The target was a tyrosine specific protein phosphatases domain-containing protein.

Target sequence: MRRLHWDGCLNVRDLGGLGTHDGRATRWGALVRMDNPGHLTDAGVRALLDYGVKTVIDLRYPAEIARYPHLAEALNSERDRVTLHHIPLLDEDNRTEEDILFARSRDEWHAYVLDRRGETIAEVMRAIAHAVPGAVVLHCTAGKDRTGIISALLLDLVGVVRDDIARDYAVSEEWLRPRTQQWLEPLDEAQRAFALSLMRTAPEYVQFALRYVDERYGGTRAYLQSVGLSPNDLNALRQRLIE

Starting minibinder sequence: SRKDLTIKELKERIKEKLEILKKRYPQTKKIVKIIVKMVDELNKEEDIKFLQDLLAILEFVVKYMDDLDMDPNEVLIQALYQAGKEKTEKFLSR

Co-folded model of the target and the binder:
Amino acid sequence: MRRLHWDGCLNVRDLGGLGTHDGRATRWGALVRMDNPGHLTDAGVRALLDYGVKTVIDLRYPAEIARYPHLAEALNSERDRVTLHHIPLLDEDNRTEEDILFARSRDEWHAYVLDRRGETIAEVMRAIAHAVPGAVVLHCTAGKDRTGIISALLLDLVGVVRDDIARDYAVSEEWLRPRTQQWLEPLDEAQRAFALSLMRTAPEYVQFALRYVDERYGGTRAYLQSVGLSPNDLNALRQRLIE
Amino acid sequence: SRKDLTIKELKERIKEKLEILKKRYPQTKKIVKIIVKMVDELNKEEDIKFLQDLLAILEFVVKYMDDLDMDPNEVLIQALYQAGKEKTEKFLSR
């Protein structure tokens, strides 16, 4: 993958150039993951458009979007050049106490998303599979966990080596540090310990998620079929991301 | 300072922060109710550290939750565990 310097954002990368088990690589200019484009300056929005982005998939809650609708407004007269999908990965209003209490760790949170948000995952995958030609941006707020699980499934589907998937996931913590480090300066000891624990993107977290998919669902392809993707959907994803 | 607050004052401040979070993130309604119930049961001198740490953490959460790339429900559960793992495990296992 390759870091992109779109002014205002910190966690922007093209997921091209990742090697597959069969000796191929992911395409450049196909899939970009990033933090909230609401941070983009005017120059950053120009860079996004100049890169050939034609589709943006926003995984955030409706409430988060309401507070940071910057990309739609910043696009202004160029809004028709980009298709905006708002597909909240998480349910804001319909959780049981048991579901809430299950998500006690990052690993349990990943298992929860995989077990309970499969229909939404499928919706995201179909939006990517059938996007118009051009780069697809996938984002949440920091571009780390919600974006990370979708990215991990896509890369694993197309056969990217899992150590490289984990290394891509882990980059987020480091690249976001200039923003998150500003939070740490005024914090007392308890606040700092907590903040640091939340900011981690340990490679083990995504490795657990993919192992969970293997053990519970029989692998990423089987998982995506079980949540509603057709063979044609899966083939379209491969054609977008490989070769 | 949080060090100068009584147990009653700590609980009041914690509930104030939870109400702000519940208003901003309606999906947290159930976990907020669970935390309030837990906090209401804490009345001993030995509980002061947990209440102080939880209040400190919730002040951070109120300020930065929009910028955290995390499920608000997970953030609130993690706040409990950070304030006191054993106390949290005991309460949630009931």

All structures and outcomes here were computed, so statements about binding reflect predicted interface quality and were not tested by experiment.

## Variant 1: D71L

The binder's loop residue Asp71 formed a salt bridge with target Arg95, hydrogen-bonded to Trp109 and touched Leu90. It would seem that D71L left predicted affinity higher, and it became the running best. Leucine lay against target Tyr61, Leu90, Glu92 and Arg95, so broader packing may have outweighed the lost polar bonds in this setting.

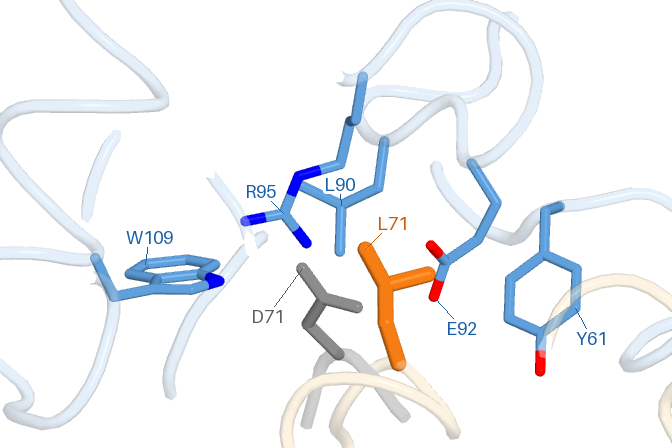
D71L, with the old side chain gray, the new one orange, and target Tyr61, Leu90, Glu92, Arg95 and Trp109 blue. In every panel, a dashed line is a polar contact in that particular model; only those that persist from model to model count as bonds in the text.

## Variant 2: V61W/V75I/Q78V/Q82I

Binder Val61 in helix 3 and Val75, Gln78 and Gln82 in helix 4 all met target Phe194, Gln78 only lightly. The changes seemed to hurt predicted binding badly. Trp61 found no steady partner and the binder shifted, although the other three still reached Phe194. Tryptophan may have been too bulky, but its effect was not isolated.

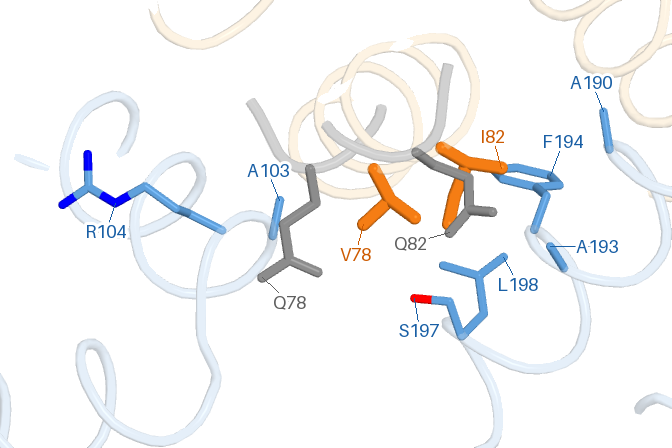
Q82I and Q78V near target Ala103, Ala193, Phe194 and Leu198.

## Variant 3: Q78Y

Binder Gln78 grazed target Ala103, Arg104, Phe194 and Leu198. The predicted effect of Q78Y on binding was essentially null, and it was not kept. Tyrosine packed against the last three and hydrogen-bonded to target Ser197; the contacts did not explain why this brought no gain.

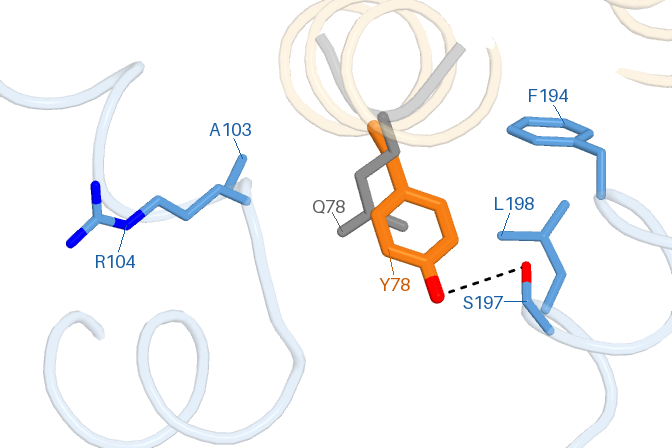
Q78Y near target Arg104, Phe194, Ser197 and Leu198.

## Variant 4: L68H/L71F/N73L/L92V

Binder Leu68 rested on target Trp183 and Leu198, and Leu71 on the patch around target Leu90. Binder Asn73 hydrogen-bonded to target Glu92, while Leu92 brushed target Leu101. Together the changes left modelled affinity far lower. His68 lost Leu198, Phe71 moved against the target's charged Asp145 and Arg146, and Leu73 could not keep the hydrogen bond. Any of these might have contributed.

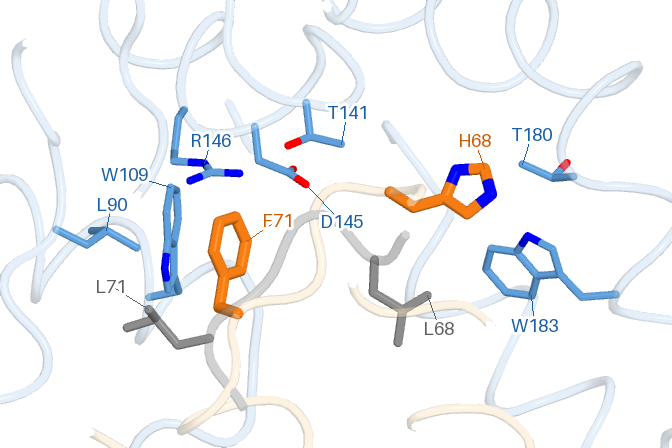
L71F and L68H near target Trp109, Asp145, Arg146 and Trp183.

## Variant 5: T6S

Thr6, in a binder loop, had no lasting contact with the target. The T6S change seemed to do nothing for predicted binding and was set aside. Serine had no partner either, probably explaining the indifference.

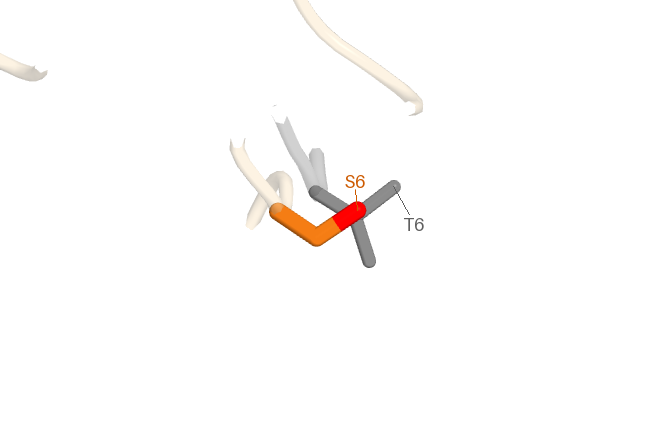
T6S, with no target residue close enough to draw.

## Variant 6: Q82S

Binder Gln82 lay against target Ala193 and Phe194. The computed effect of Q82S on binding was neutral, leaving the running best unchanged. Serine retained only Phe194, suggesting that the Ala193 contact was dispensable.

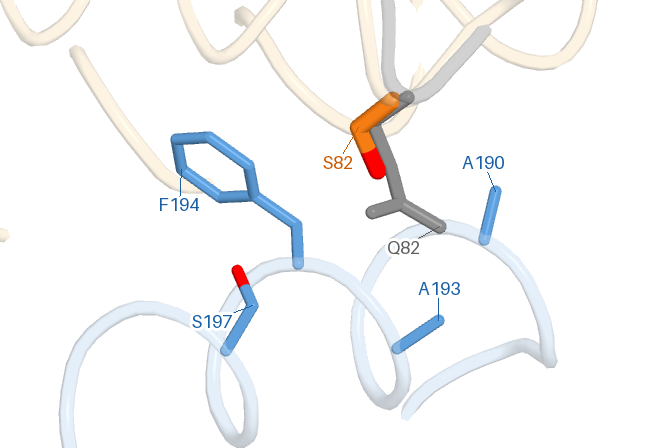
Q82S near target Ala193, Phe194 and Ser197.

## Variant 7: A79W

Ala79, in binder helix 4, sat against target Phe194. It would seem that A79W left predicted affinity lower. Tryptophan kept that contact and hydrogen-bonded to target Gln191, but the binder shifted, losing its Arg2 salt bridge to target Asp188 and some helix 2 packing. The site probably had little room for a larger side chain.

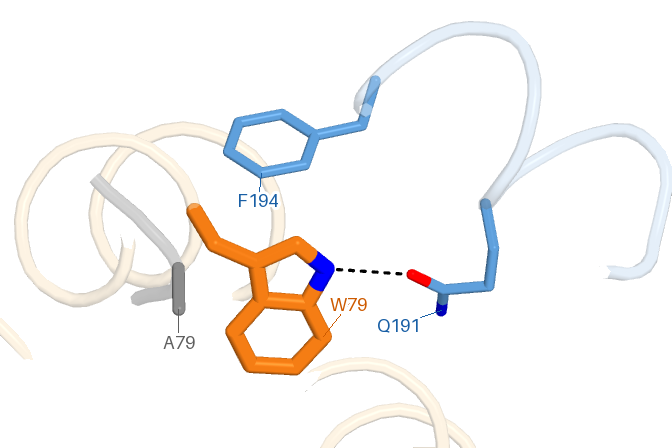
A79W beside target Gln191 and Phe194.

## Variant 8: V61L

Binder Val61 also leaned on target Phe194. The V61L change seemed to make no real difference to modelled binding and was dropped. Leucine held the same contact, suggesting that a modestly larger aliphatic group fitted but added nothing.

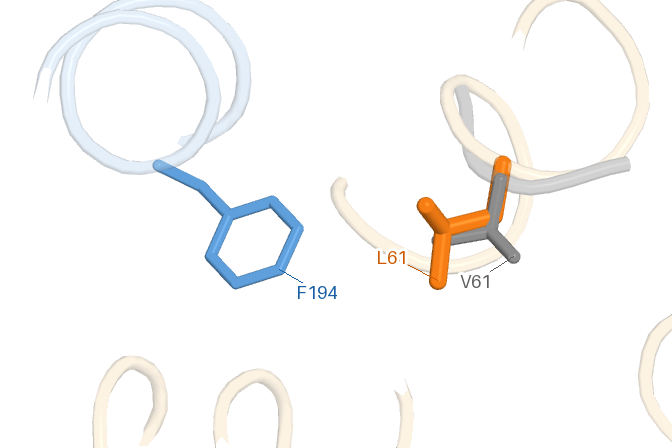
V61L beside target Phe194.

## Variant 9: A56L/L68P

Ala56, in binder helix 3, hydrogen-bonded through its backbone to target Gln191; binder Leu68 bridged target Trp183 and Leu198. The pair's predicted effect on binding was strongly unfavorable. Leu56 preserved the bond, whereas Pro68 left both partners for target Tyr68 and Thr141. Proline, which restricts the backbone, may have distorted the loop, though it was not tried alone.

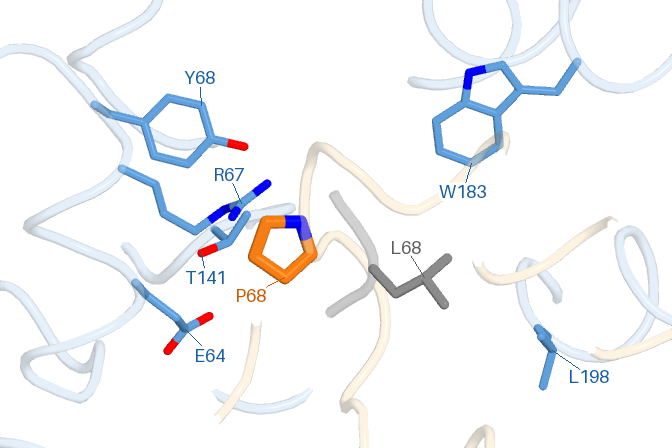
L68P near target Tyr68, Thr141, Trp183 and Leu198.

## Variant 10: T6S/M38F/L68Q/L71D

Binder Thr6 and Met38 lacked steady target partners, while Leu68 and Leu71 covered the patches around target Trp183 and Leu90, respectively. The combination left computed affinity lower. Asp71 regained its salt bridge to target Arg95, but Gln68 lost target Leu198, and Ser6 and Phe38 remained unengaged. Removing both loop leucines plausibly cost too much nonpolar packing.

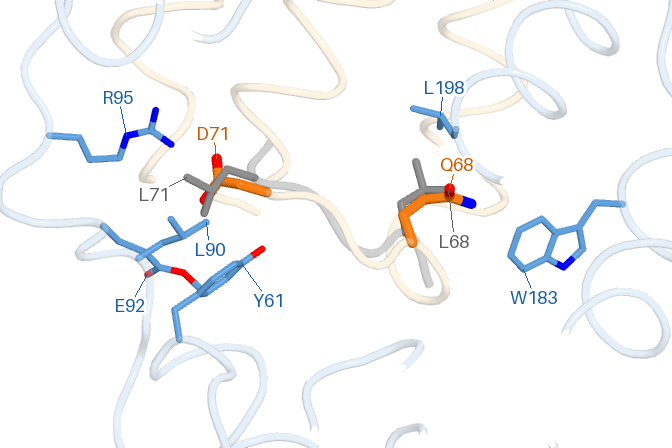
L71D and L68Q near target Leu90, Arg95, Trp183 and Leu198.

## Variant 11: I77V/Q82H

In binder helix 4, Ile77 touched target Leu101, and Gln82 touched target Ala193 and Phe194. The I77V/Q82H change seemed to help predicted binding, and it joined D71L in the running best. Val77 additionally reached target Ile100 and Arg104, while His82 added a hydrogen bond to the Phe194 backbone. The helix may have seated more snugly, though neither change could be credited separately.

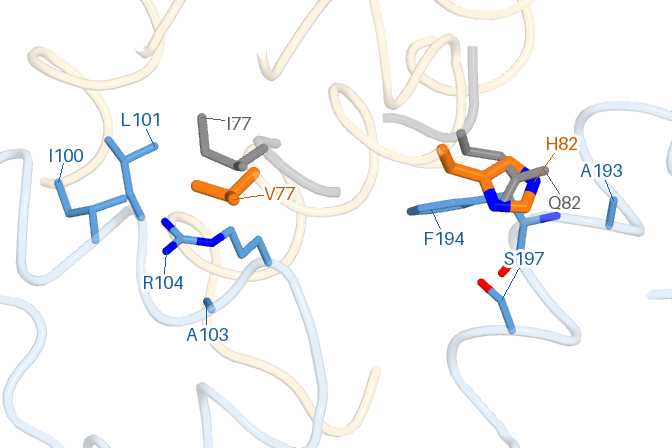
Q82H and I77V near target Ile100, Leu101, Arg104 and Phe194.

## Variant 12: D67E

Asp67, ending binder helix 3, lay against target Trp183. The modelled effect of D67E on binding was negligible, so aspartate stayed. Glutamate only skimmed target Arg67 and Trp183, suggesting that close packing here mattered little.

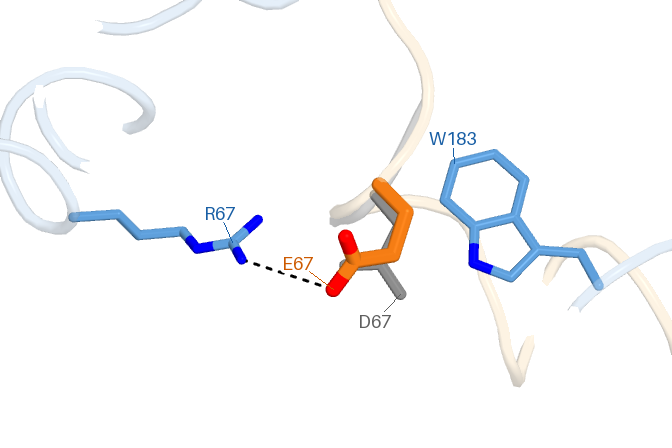
D67E near target Arg67 and Trp183.

## Variant 13: A56G/M70I/L71D/E74A

Binder Ala56 bonded to target Gln191, Met70 touched target Leu198, and Leu71 met target Tyr61, Glu64, Leu90 and Glu92. Binder Glu74 bonded to target Arg95 and Trp109 but sat near the like-charged Glu92. It would seem that these changes left predicted affinity higher, and all four entered the running best.

Gly56 kept the backbone bond, Ile70 packed against target Trp109 and Asp145, and Ala74 also touched Trp109. Asp71 took over the Arg95 salt bridge and the Trp109 hydrogen bond. Moving the acid from position 74 to 71 may have preserved these bonds while easing repulsion, although the gain belonged to the whole set.

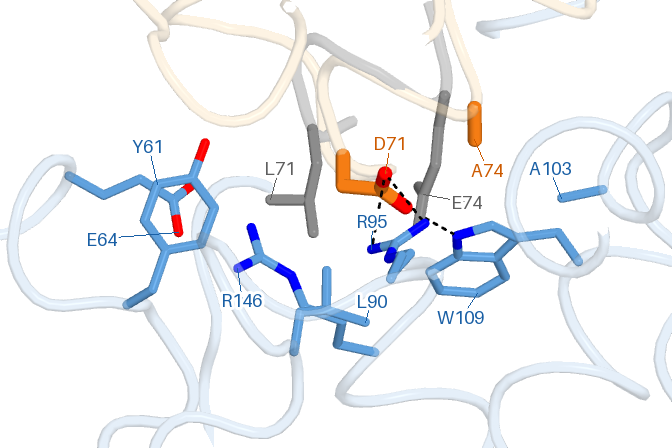
L71D and E74A near target Leu90, Arg95 and Trp109.

## Variant 14: I31Y

Ile31, in binder helix 2, rested on target Ile100. The I31Y change seemed to hurt computed binding. Tyrosine also reached target Leu101, but binder Ile34 lost that contact, and binder Lys30 and Asp71 lost hydrogen bonds. The larger ring probably displaced its neighbors.

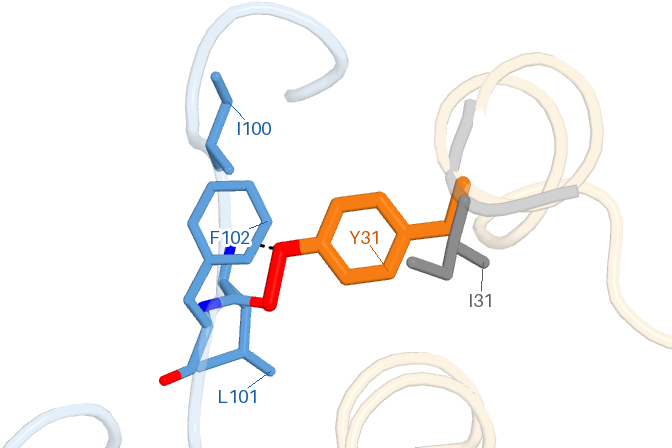
I31Y near target Ile100, Leu101 and Phe102.

## Variant 15: I70E/H82S

Binder Ile70 touched target Trp109 and Asp145, and His82 now hydrogen-bonded to target Ser197. The pair's predicted effect on binding was about null, and it was not adopted. Glu70 formed a salt bridge with target Lys144 but approached the acidic Asp145, while Ser82 lost the Ser197 bond. Gains and losses may have cancelled.

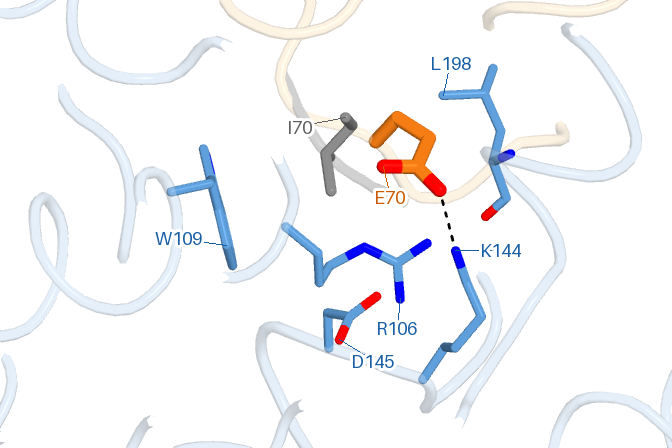
I70E near target Trp109, Lys144, Asp145 and Leu198.

## Variant 16: A74G/A79V

Binder Ala74 and Ala79 sat against target Trp109 and Phe194, respectively. Changing both left expected affinity much lower. Gly74 lost Trp109, Val79 stayed on Phe194, and binder Asp69 lost hydrogen bonds to target Arg146. Glycine may have loosened helix 4, or branched valine may have crowded it.

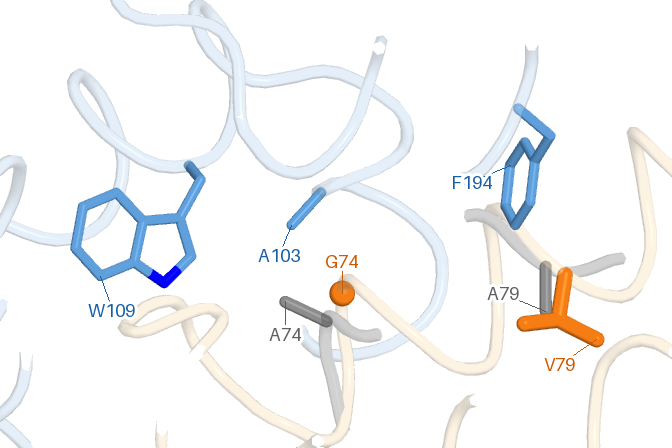
A74G and A79V near target Ala103, Trp109 and Phe194.

## Variant 17: R2F/R24Q/K30E/L68F

Binder Arg2 paired with target Asp188, Arg24 grazed target Arg67, Lys30 bonded to the backbone of target Arg95, and Leu68 spanned target Trp183 and Leu198. The changes seemed to hurt predicted binding. Phe2 lost the salt bridge, Glu30 faced the like-charged target Glu97, and Phe68 traded Trp183 for target Phe194. New backbone hydrogen bonds from Gln24 and Phe68 apparently did not compensate.

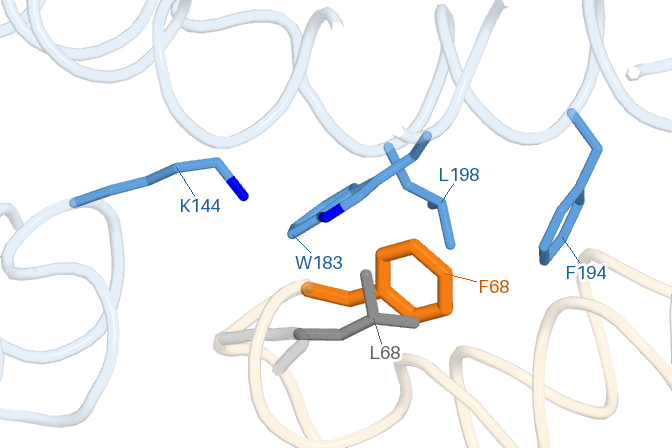
L68F near target Lys144, Trp183, Phe194 and Leu198.

## Variant 18: R2Y/D66H/I70L/D71L

Binder Arg2, Asp66 and Asp71 formed salt bridges with target Asp188, Arg67 and Arg95, respectively; binder Ile70 touched target Trp109 and Asp145. The computed effect on binding was strongly unfavorable. Tyr2 hydrogen-bonded to Asp188 and Leu70 kept Trp109, but all three bridges vanished. Leu71 had helped while binder Glu74 was present; here neither position offered Arg95 an acid, which may partly explain the difference.

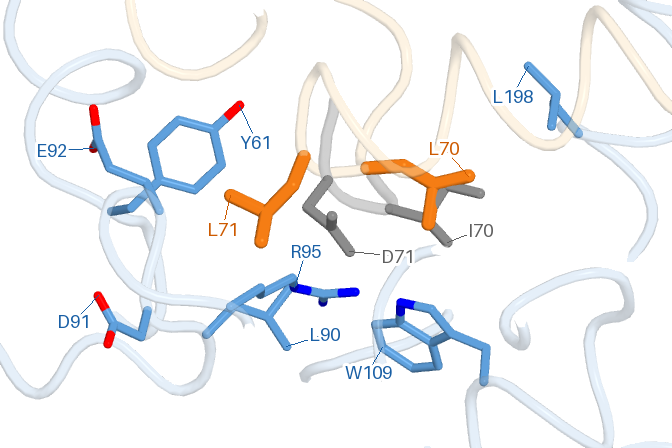
D71L and I70L near target Tyr61, Leu90, Glu92, Arg95 and Trp109.

## The final design

Variant 13 was the overall best, with far better predicted binding than the start. Its net changes were A56G/M70I/E74A/I77V/Q82H, position 71 having returned to aspartate.

Final sequence: SRKDLTIKELKERIKEKLEILKKRYPQTKKIVKIIVKMVDELNKEEDIKFLQDLLGILEFVVKYMDDLDIDPNAVLVQALYHAGKEKTEKFLSR

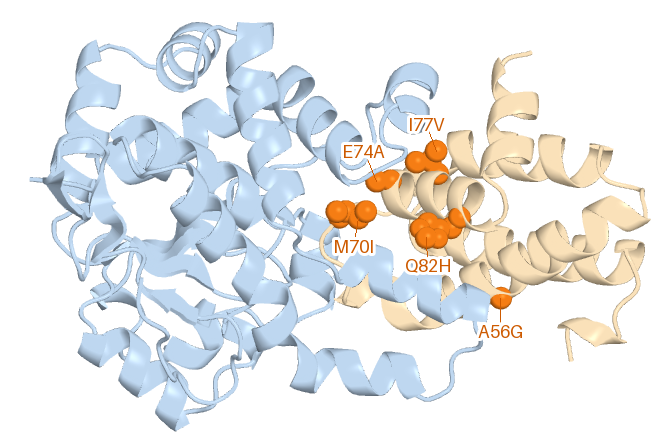
The final complex, with the target pale blue, the binder pale orange and side chains that differ from the start as orange spheres.

## What this target wanted

The predictions favored a binder loop mixing acids with aliphatic side chains. Binder Asp69, never varied, bonded to the target backbone between Thr141 and Arg146 and formed a salt bridge with Arg146. Binder Asp71 served target Arg95 and Trp109 best in the design with Ile70 and Ala74. Binder Leu68 covered target Trp183 and Leu198, and every variant replacing it fared worse, though always with other changes.

Around target Phe194, the favored binder offered nonpolar Ile57, Phe60, Val61 and Val75, a small Ala79, and His82, which arrived together with Val77. Compact Ile31 suited target Ile100, while binder Arg2 and Asp66 supplied outlying salt bridges. Binder positions 6, 67, 78 and 82 tolerated the single substitutions tried. The predictions disfavored bulky rings at binder positions 31 and 79, and combinations that removed salt bridges, put proline at 68, or paired glycine at 74 with valine at 79.